Biochemist: The target is a DUF86 domain-containing protein from Pseudomonadota, with this sequence: MNRSDLERLRDAREYVKYAIQDAGGLSAKALAQARQPQHATLFDLVVIGETLNKVSAELKAAAPSLPWKAVTNLRNIIVHSYWLIDLEIVAAVIEKDLDPLLAELTKLIEFVERTGK

The starting minibinder is: MSIKERFVEFAKSFAEKQGVDSSALESGPLSGFAEVFEELFETVDEQEAFLFLIELLLRFFEENGLSPKDQRELLDLVLAFFDEGYERAQAR

Predicted complex (target, then binder):
């Protein structure tokens, strides 16, 4: 089923919110010991990366400040190189990178809504 | 068909293509996933089992155009069965 860029951005934003909720301020050690929050968090990151990867090249070029490659790379590591996942890195992404990503997604969504794309 | 019923039918086909025994799903309830995952954990490691789950859910979400809310509800249920399957496999 085809989805518009706007729908993909909105879905990714919801999943960023879910990732923040699922990790719940857990340290990397706590996350390693809590199977369900760990799997939910990793799944959320996969969805974020998958969804943002499918955004059109045109829109990505118009919003270069958003970390398109970084989110796709994290998704690829989770899907293809699970043994390389470092939960310290995952916890740091959640703690430091998801709030800025949420803000950048919100700005981009407002831009797309304003321009009718 | 409901989203859950559609997911069960999709999962049967997906599992067959992957060589995963889905006979526990033939009666239709989502609770059959605990047995599917239990058997999977006996044949593959946790990483491979989780990748099976990721691909299954992502394919279903995309093909059915589910909202994030509907995706979340299904994910929460399926992860509960995934963890139950893990616990059952460890108890054997």
């Amino acid at each position: 089923m085809n989805r518009s860029d706007l729908e993909r951005l909105r879905d990714a934003r919801e999943y960023v919110k879910y990732a923040i909720q699922d990790a719940g301020g857990l340290s990397a050690k706590a996350l390693a010991q809590a199977r369900q929050p760990q799997h939910a968090t990793l799944f959320d990151l996969v969805v974020i990366g998958e969804t943002l990867n499918k955004v059109s090249a045109e829109l990505k070029a118009a919003a270069p400040s958003l970390p398109w490659k970084a989110v796709t790379n994290l998704r690829n590591i989770i899907v293809h190189s699970y043994w390389l996942i470092d939960l310290e890195i995952v916890a740091a992404v959640i703690e430091k990178d998801l709030d800025p990503l949420l803000a950048e997604l919100t700005k981009l969504i407002e831009f797309v809504e304003r321009t009718g794309k | 068909m409901s989203i859950k019923e559609r997911f069960v039918e999709f999962a049967k086909s997906f599992a067959e293509k992957q060589g995963v025994d889905s006979s526990a799903l033939e009666s239709g309830p989502l609770s059959g996933f605990a047995e599917v995952f239990e058997e999977l954990f006996e044949t593959v490691d946790e990483q491979e089992a989780f990748l099976f789950l990721i691909e299954l859910l992502l394919r279903f979400f995309e093909e059915n155009g589910l909202s994030p809310k509907d995706q979340r509800e299904l994910l929460d249920l399926v992860l509960a069965f995934f963890d139950e399957g893990y616990e059952r496999a460890q108890a054997r």

Structural biologist: All the structures and binding effects here are computed predictions, not laboratory measurements.

Biochemist: Is the variant with E46W and D83Q predicted to improve on the starting design, our reference?

Structural biologist: No, it's a large step backward. In helix 3, the binder's E46 forms a salt bridge with target R35 and a hydrogen bond to target H39. Tryptophan gives up both and rests against target H39 and Y82, while binder F50 loses those same two partners. In helix 4, Q83 keeps aspartate's contact with R35 and gains a hydrogen bond to H39. Removing two negative charges near an arginine may be the cost, but neither change is tested alone.

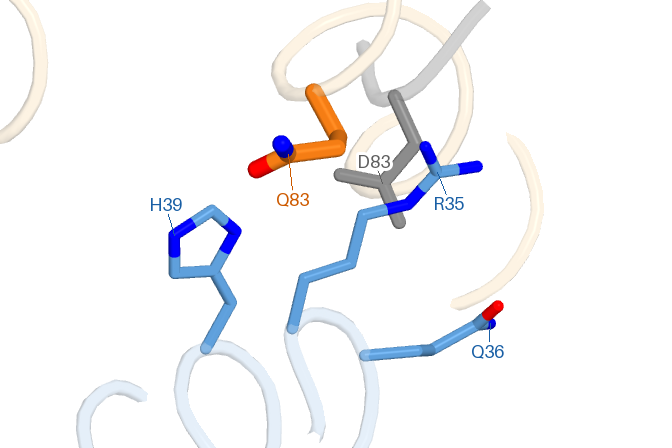
D83Q beside target R35, Q36 and H39, with the old side chain gray, the new one orange and target residues blue. In every panel, a dashed line is a polar contact in that particular model; a bond that most other predictions lack is treated as absent in the text.

Biochemist: I only have budget for variants expected to bind better. Does R72E qualify?

Structural biologist: It doesn't; predicted binding drops sharply. The binder's R72, in helix 4, lies against target Y18 and pairs with the negative charge of target D22. With glutamate, no reliable binding arrangement emerges. Repulsion from D22 is the likely reason.

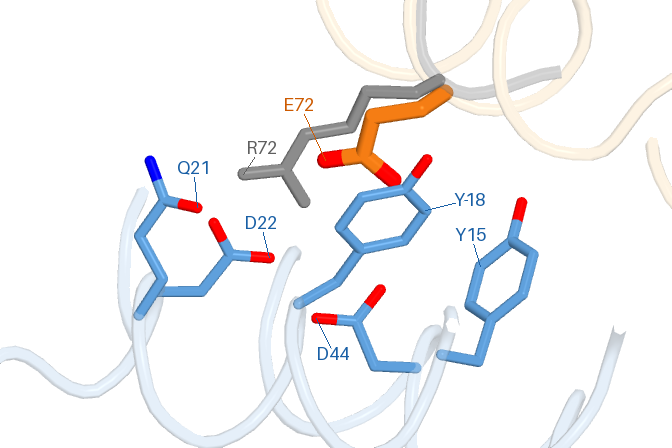
R72E with target Y15, Y18, Q21, D22 and D44.

Biochemist: Are P68V and Y86H together neutral for predicted binding?

Structural biologist: Yes, neutral. Both sit in helix 4. Valine retains proline's contacts with target D11, E14 and Y18 and adds Y15. Histidine stays against target R35, as tyrosine does, and adds a hydrogen bond to it. A small nonpolar residue and a ring each give way to something similar, which may explain the tolerance. The reference stands.

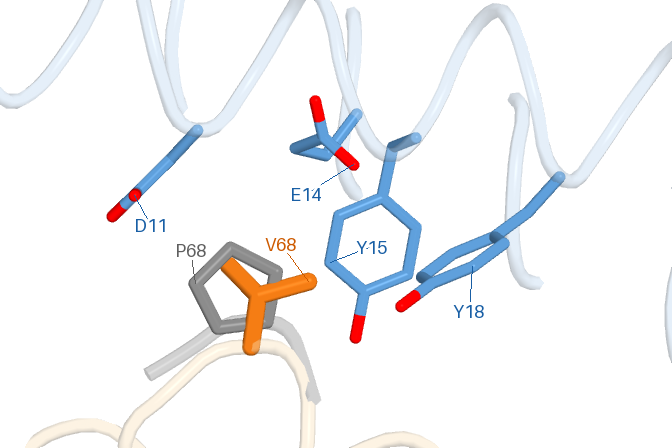
P68V with target D11, E14, Y15 and Y18.

Biochemist: Does P68E with R72D come out ahead in the predictions?

Structural biologist: No, far behind, and the complex can't be modelled with any certainty. In the reference, binder P68 touches target D11 and E14, and binder R72 pairs with target D22. Both changes therefore bring an acid toward acids. Repulsion is plausible, though this variant can't divide the blame.

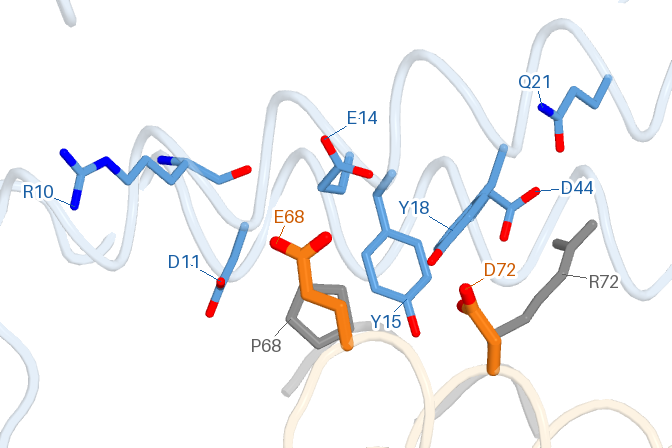
R72D and P68E laid onto the earlier design's pose, with target R10, D11, E14, Y15, Y18, Q21 and D44.

Biochemist: Does E62Q make the cut for better predicted binding?

Structural biologist: It doesn't; binding is flat. The binder's E62, in helix 3, has a salt bridge with target R3, whereas glutamine only grazes target K54. A few contacts made by binder I54 and D83 also disappear. The bridge seems dispensable, perhaps because water competes well for exposed charges.

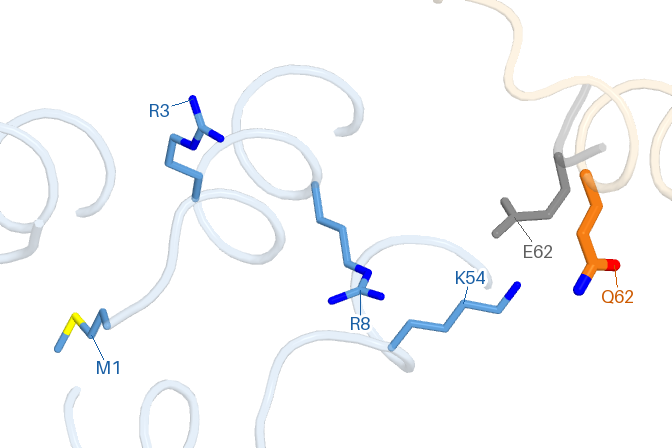
E62Q with target M1, R3, R8 and K54.

Biochemist: Do F61W and K69L leave computed binding unchanged?

Structural biologist: No, the pair is detrimental. The binder's F61, in helix 3, sits against target F43, and tryptophan keeps that contact while reaching target V47. In helix 4, position 69 hardly meets target Y18 as either lysine or leucine. Binder D83 loses touch with target R35, but the contacts offer no clear explanation for the decline.

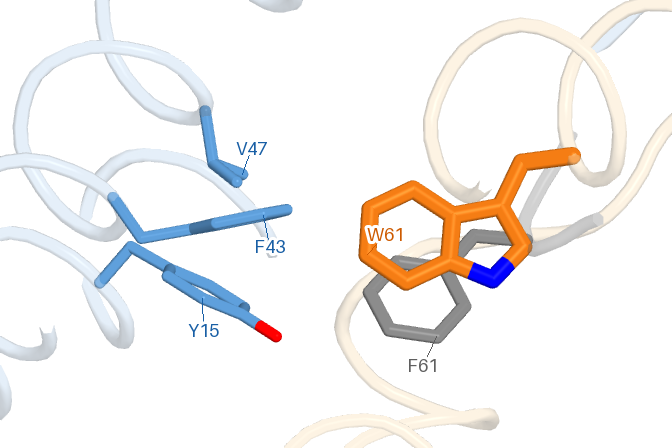
F61W with target Y15, F43 and V47.

Biochemist: Is F61Y with Q71N a predicted improvement?

Structural biologist: No, it's roughly equal. Tyrosine doesn't maintain phenylalanine's contact with target F43. In helix 4, the binder's Q71 lies against target Y15 and hydrogen-bonds to it, while the shorter asparagine finds no lasting partner. Meanwhile, binder F50, L53 and I54 pick up contacts with F43, which may compensate. We keep the reference.

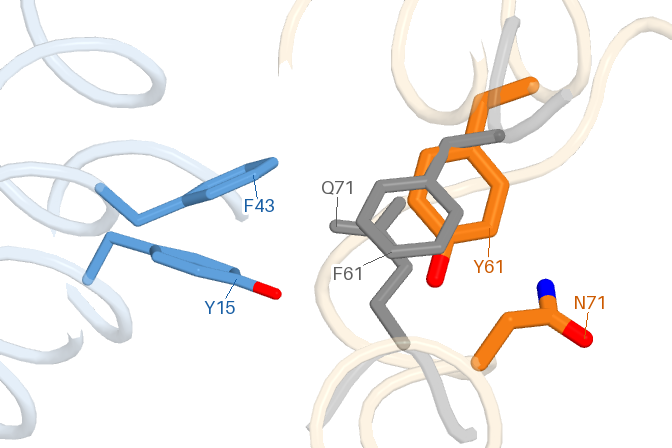
F61Y and Q71N with target Y15 and F43.

Biochemist: Would L79R earn its place on predicted binding?

Structural biologist: It wouldn't; binding falls steeply, and no dependable docked structure comes out. The binder's L79, in helix 4, fits against target H39 and A40. Arginine is longer and carries a charge that is costly to shield from water, so it probably suits that close, uncharged contact poorly.

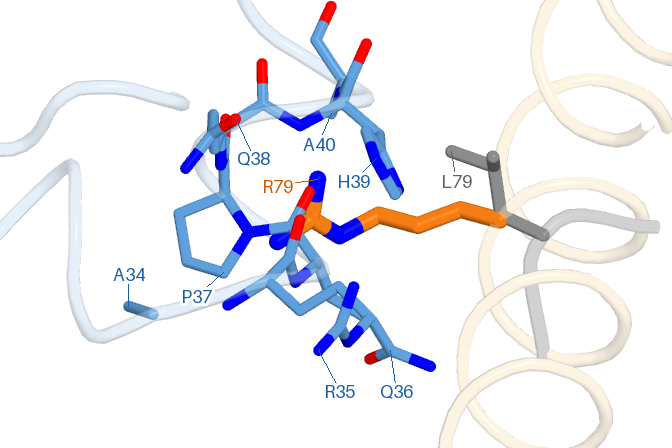
L79R laid onto the earlier design's pose, with target A34, R35, Q36, P37, Q38, H39 and A40.

Biochemist: Is R72H a neutral change in the predictions?

Structural biologist: No, it's beneficial, and this variant becomes the reference. Histidine keeps arginine's contact with target Y18 and replaces the salt bridge to target D22 with a hydrogen bond. Binder I54 also gains contact with target F43, although binder D76 now lies near the like charge of D22. A compact ring may satisfy both Y18 and D22 with less flexibility to lose on binding. The position apparently doesn't require arginine's positive charge.

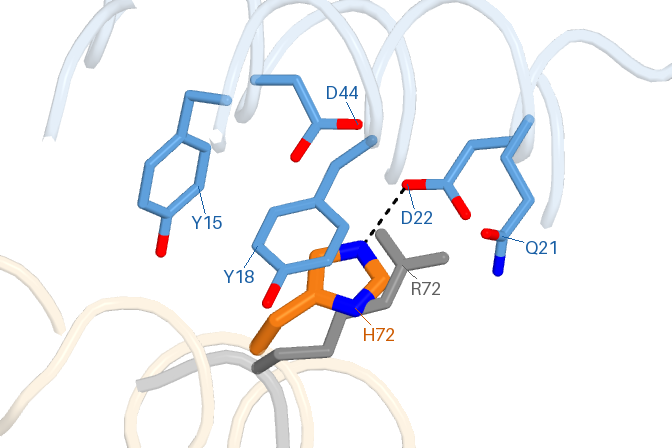
R72H with target Y15, Y18, Q21, D22 and D44.

Biochemist: Is I54V expected to beat the new reference?

Structural biologist: No, they're about level. At this helix 3 position, both isoleucine and valine touch target F43. Valine is one carbon smaller but still branched and hydrophobic, which seems sufficient. Isoleucine stays.

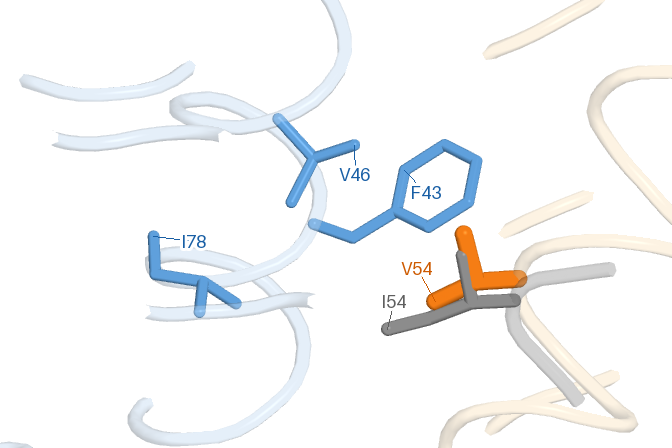
I54V with target F43, V46 and I78.

Biochemist: If I'm paying only for predicted gains, do H72Y and A80D qualify together?

Structural biologist: They don't; binding goes down. Tyrosine preserves histidine's interactions with target Y18 and D22 and adds a hydrogen bond to target Q21. Further along helix 4, alanine only brushes target Q36, whereas aspartate hydrogen-bonds to it. These added contacts don't explain the loss, and I can't assign it to either change. More hydrogen bonds needn't mean a better design.

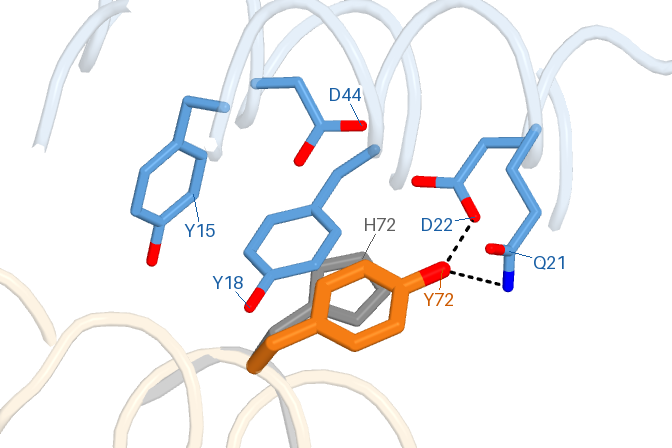
H72Y with target Y15, Y18, Q21, D22 and D44.

Biochemist: Is Q71K neutral as far as modelled binding goes?

Structural biologist: No, it's strongly detrimental. Lysine still lies against target Y15 but lacks glutamine's hydrogen bond, and binder D76 and L79 lose their contacts with target Q36. The missing bond to Y15 is unlikely to be the whole reason, since the variant containing Q71N also lacks it and holds level. Accommodating a longer, charged side chain may be the greater problem.

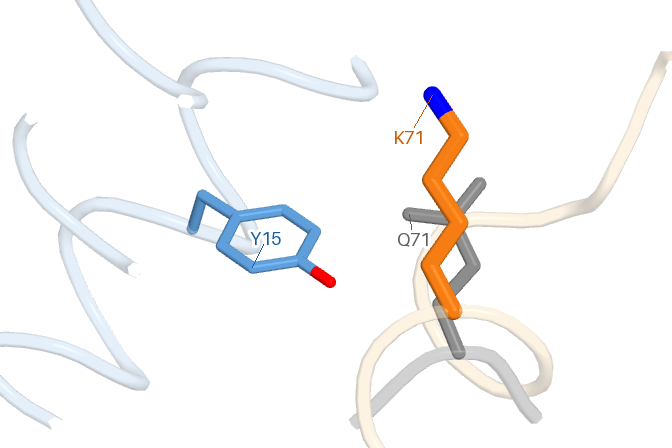
Q71K with target Y15.

Biochemist: Do the predictions put Y86D above the reference?

Structural biologist: No, it's a step backward. Aspartate forms a salt bridge with target R35, where the binder's tyrosine offers a broad ring surface. Binder D76 and L79 again lose target Q36. Since the variant with histidine here holds level, a ring may serve R35 better than a short acid does.

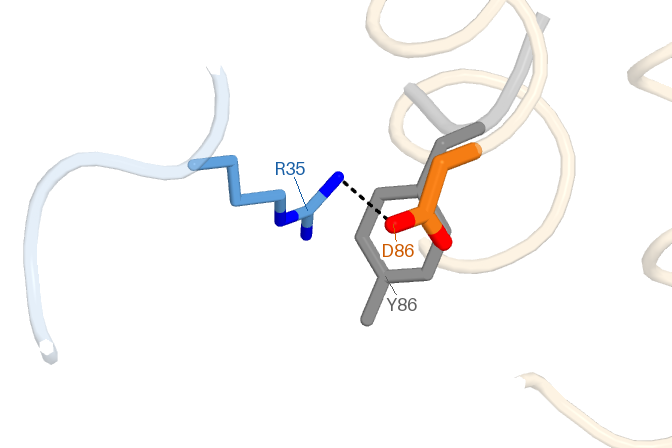
Y86D with target R35.

Biochemist: Is Q47G with L51K worth funding on predicted binding?

Structural biologist: It is; binding goes up, and both changes join R72H in the reference. Both are in helix 3. Glutamine rests against target Y82 and W83, which glycine scarcely reaches, but binder D45 and E46 now meet W83. Leucine only skims target V79 in the preceding reference, while lysine settles against it, presumably through its hydrocarbon stem. Binder I54 reaches V79 too. Removing a side chain may let this end of the helix sit closer, though neither change can be credited alone.

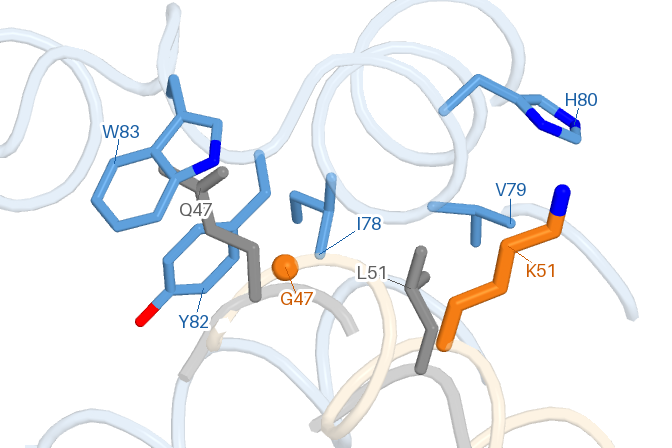
Q47G and L51K with target I78, V79, H80, Y82 and W83.

Biochemist: Does P68D leave predicted binding where it is?

Structural biologist: No, it's much weaker. Aspartate touches target D11, E14 and Y15, as proline does, but puts a negative charge close to D11. Binder Q71 also loses its packing against Y15. Repulsion would fit all three variants at position 68: the one with valine holds level, while both with acids fall far behind.

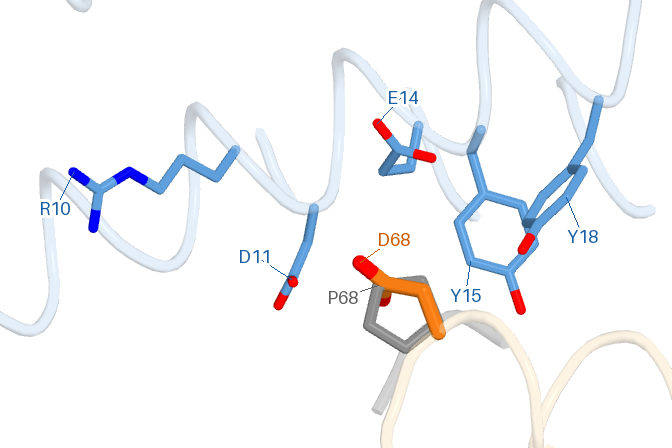
P68D with target R10, D11, E14, Y15 and Y18.

Biochemist: Are D45P and F61M together a predicted improvement?

Structural biologist: No, they're a setback. The binder's D45, in the loop before helix 3, touches target W83. Proline doesn't sustain that contact, and binder E46 loses W83 as well. Methionine still meets target F43, like phenylalanine. The lost contacts suggest trouble at the loop, but the methionine could also contribute.

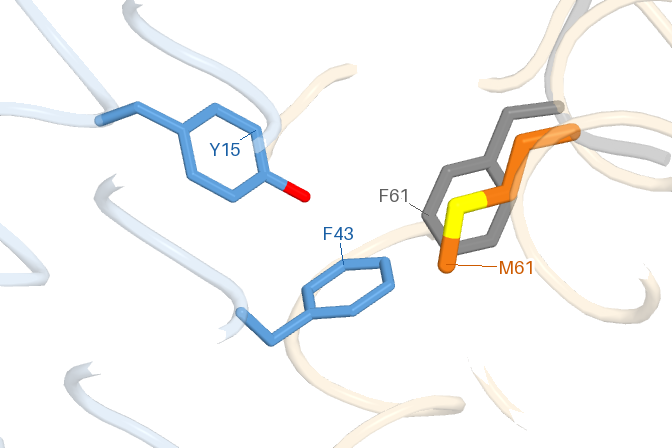
F61M with target Y15 and F43.

Biochemist: Does I54A with K69E meet my requirement of better predicted binding?

Structural biologist: It doesn't; binding declines. The binder's I54 now spans target F43, V46 and V79, and alanine retains only F43. Binder F50 and L58 gain contacts nearby, while D76 and L79 lose target Q36. Position 69 remains at the fringe of target Y18. Alanine may be too small where valine suffices in the earlier reference, though the added acid could matter too.

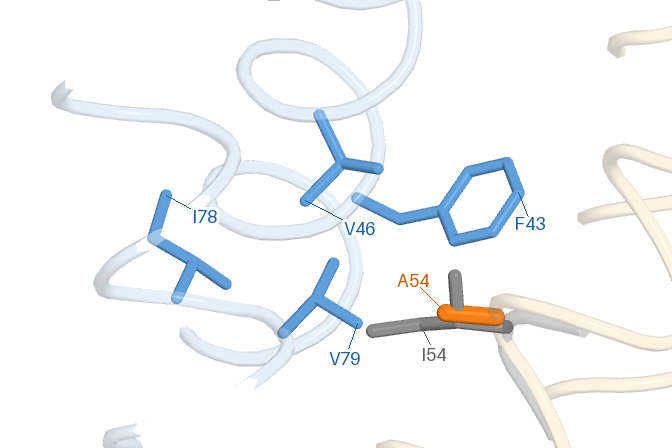
I54A with target F43, V46, I78 and V79.

Biochemist: Which design is best overall?

Structural biologist: The one carrying Q47G, L51K and R72H. It is predicted to bind better than the start, with a confidently modelled interface. Its sequence is: MSIKERFVEFAKSFAEKQGVDSSALESGPLSGFAEVFEELFETVDEGEAFKFLIELLLRFFEENGLSPKDQHELLDLVLAFFDEGYERAQAR

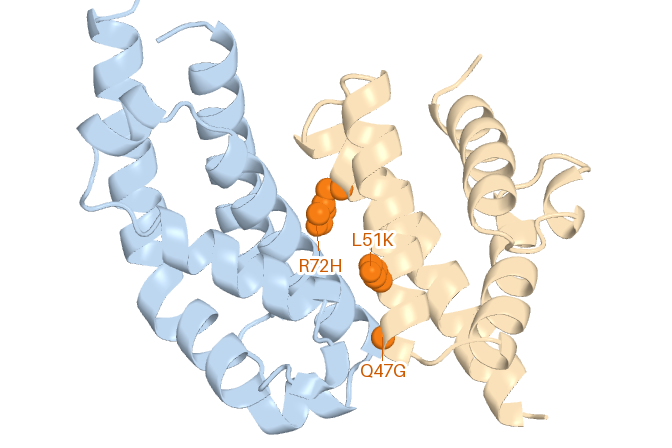
The whole final complex, with the target pale blue, the binder pale orange and the side chains that differ from the start as orange spheres.

Biochemist: What does this target want from a binder?

Structural biologist: The predictions favor a hydrophobic center across two helices. Binder I54, L57, L58, F61 and L75 surround target F43, while binder F50, L79 and F82 cover target H39. Position 54 accepts isoleucine or valine, and no variant replacing F61 comes out ahead.

Along the target's acidic stretch, they favor a small nonpolar residue at binder position 68, an uncharged amide at 71, and histidine at 72 to meet target Y18 and D22. Near target R35, they support keeping the binder's acids at 46 and 83 and a ring at 86. Toward target V79 and W83, they favor binder G47 and K51 as a pair, with D45 retained.

They argue against acids at binder positions 68, 72 and 86, lysine at 71 and arginine at 79. An extra hydrogen bond or salt bridge is not enough by itself to expect tighter binding.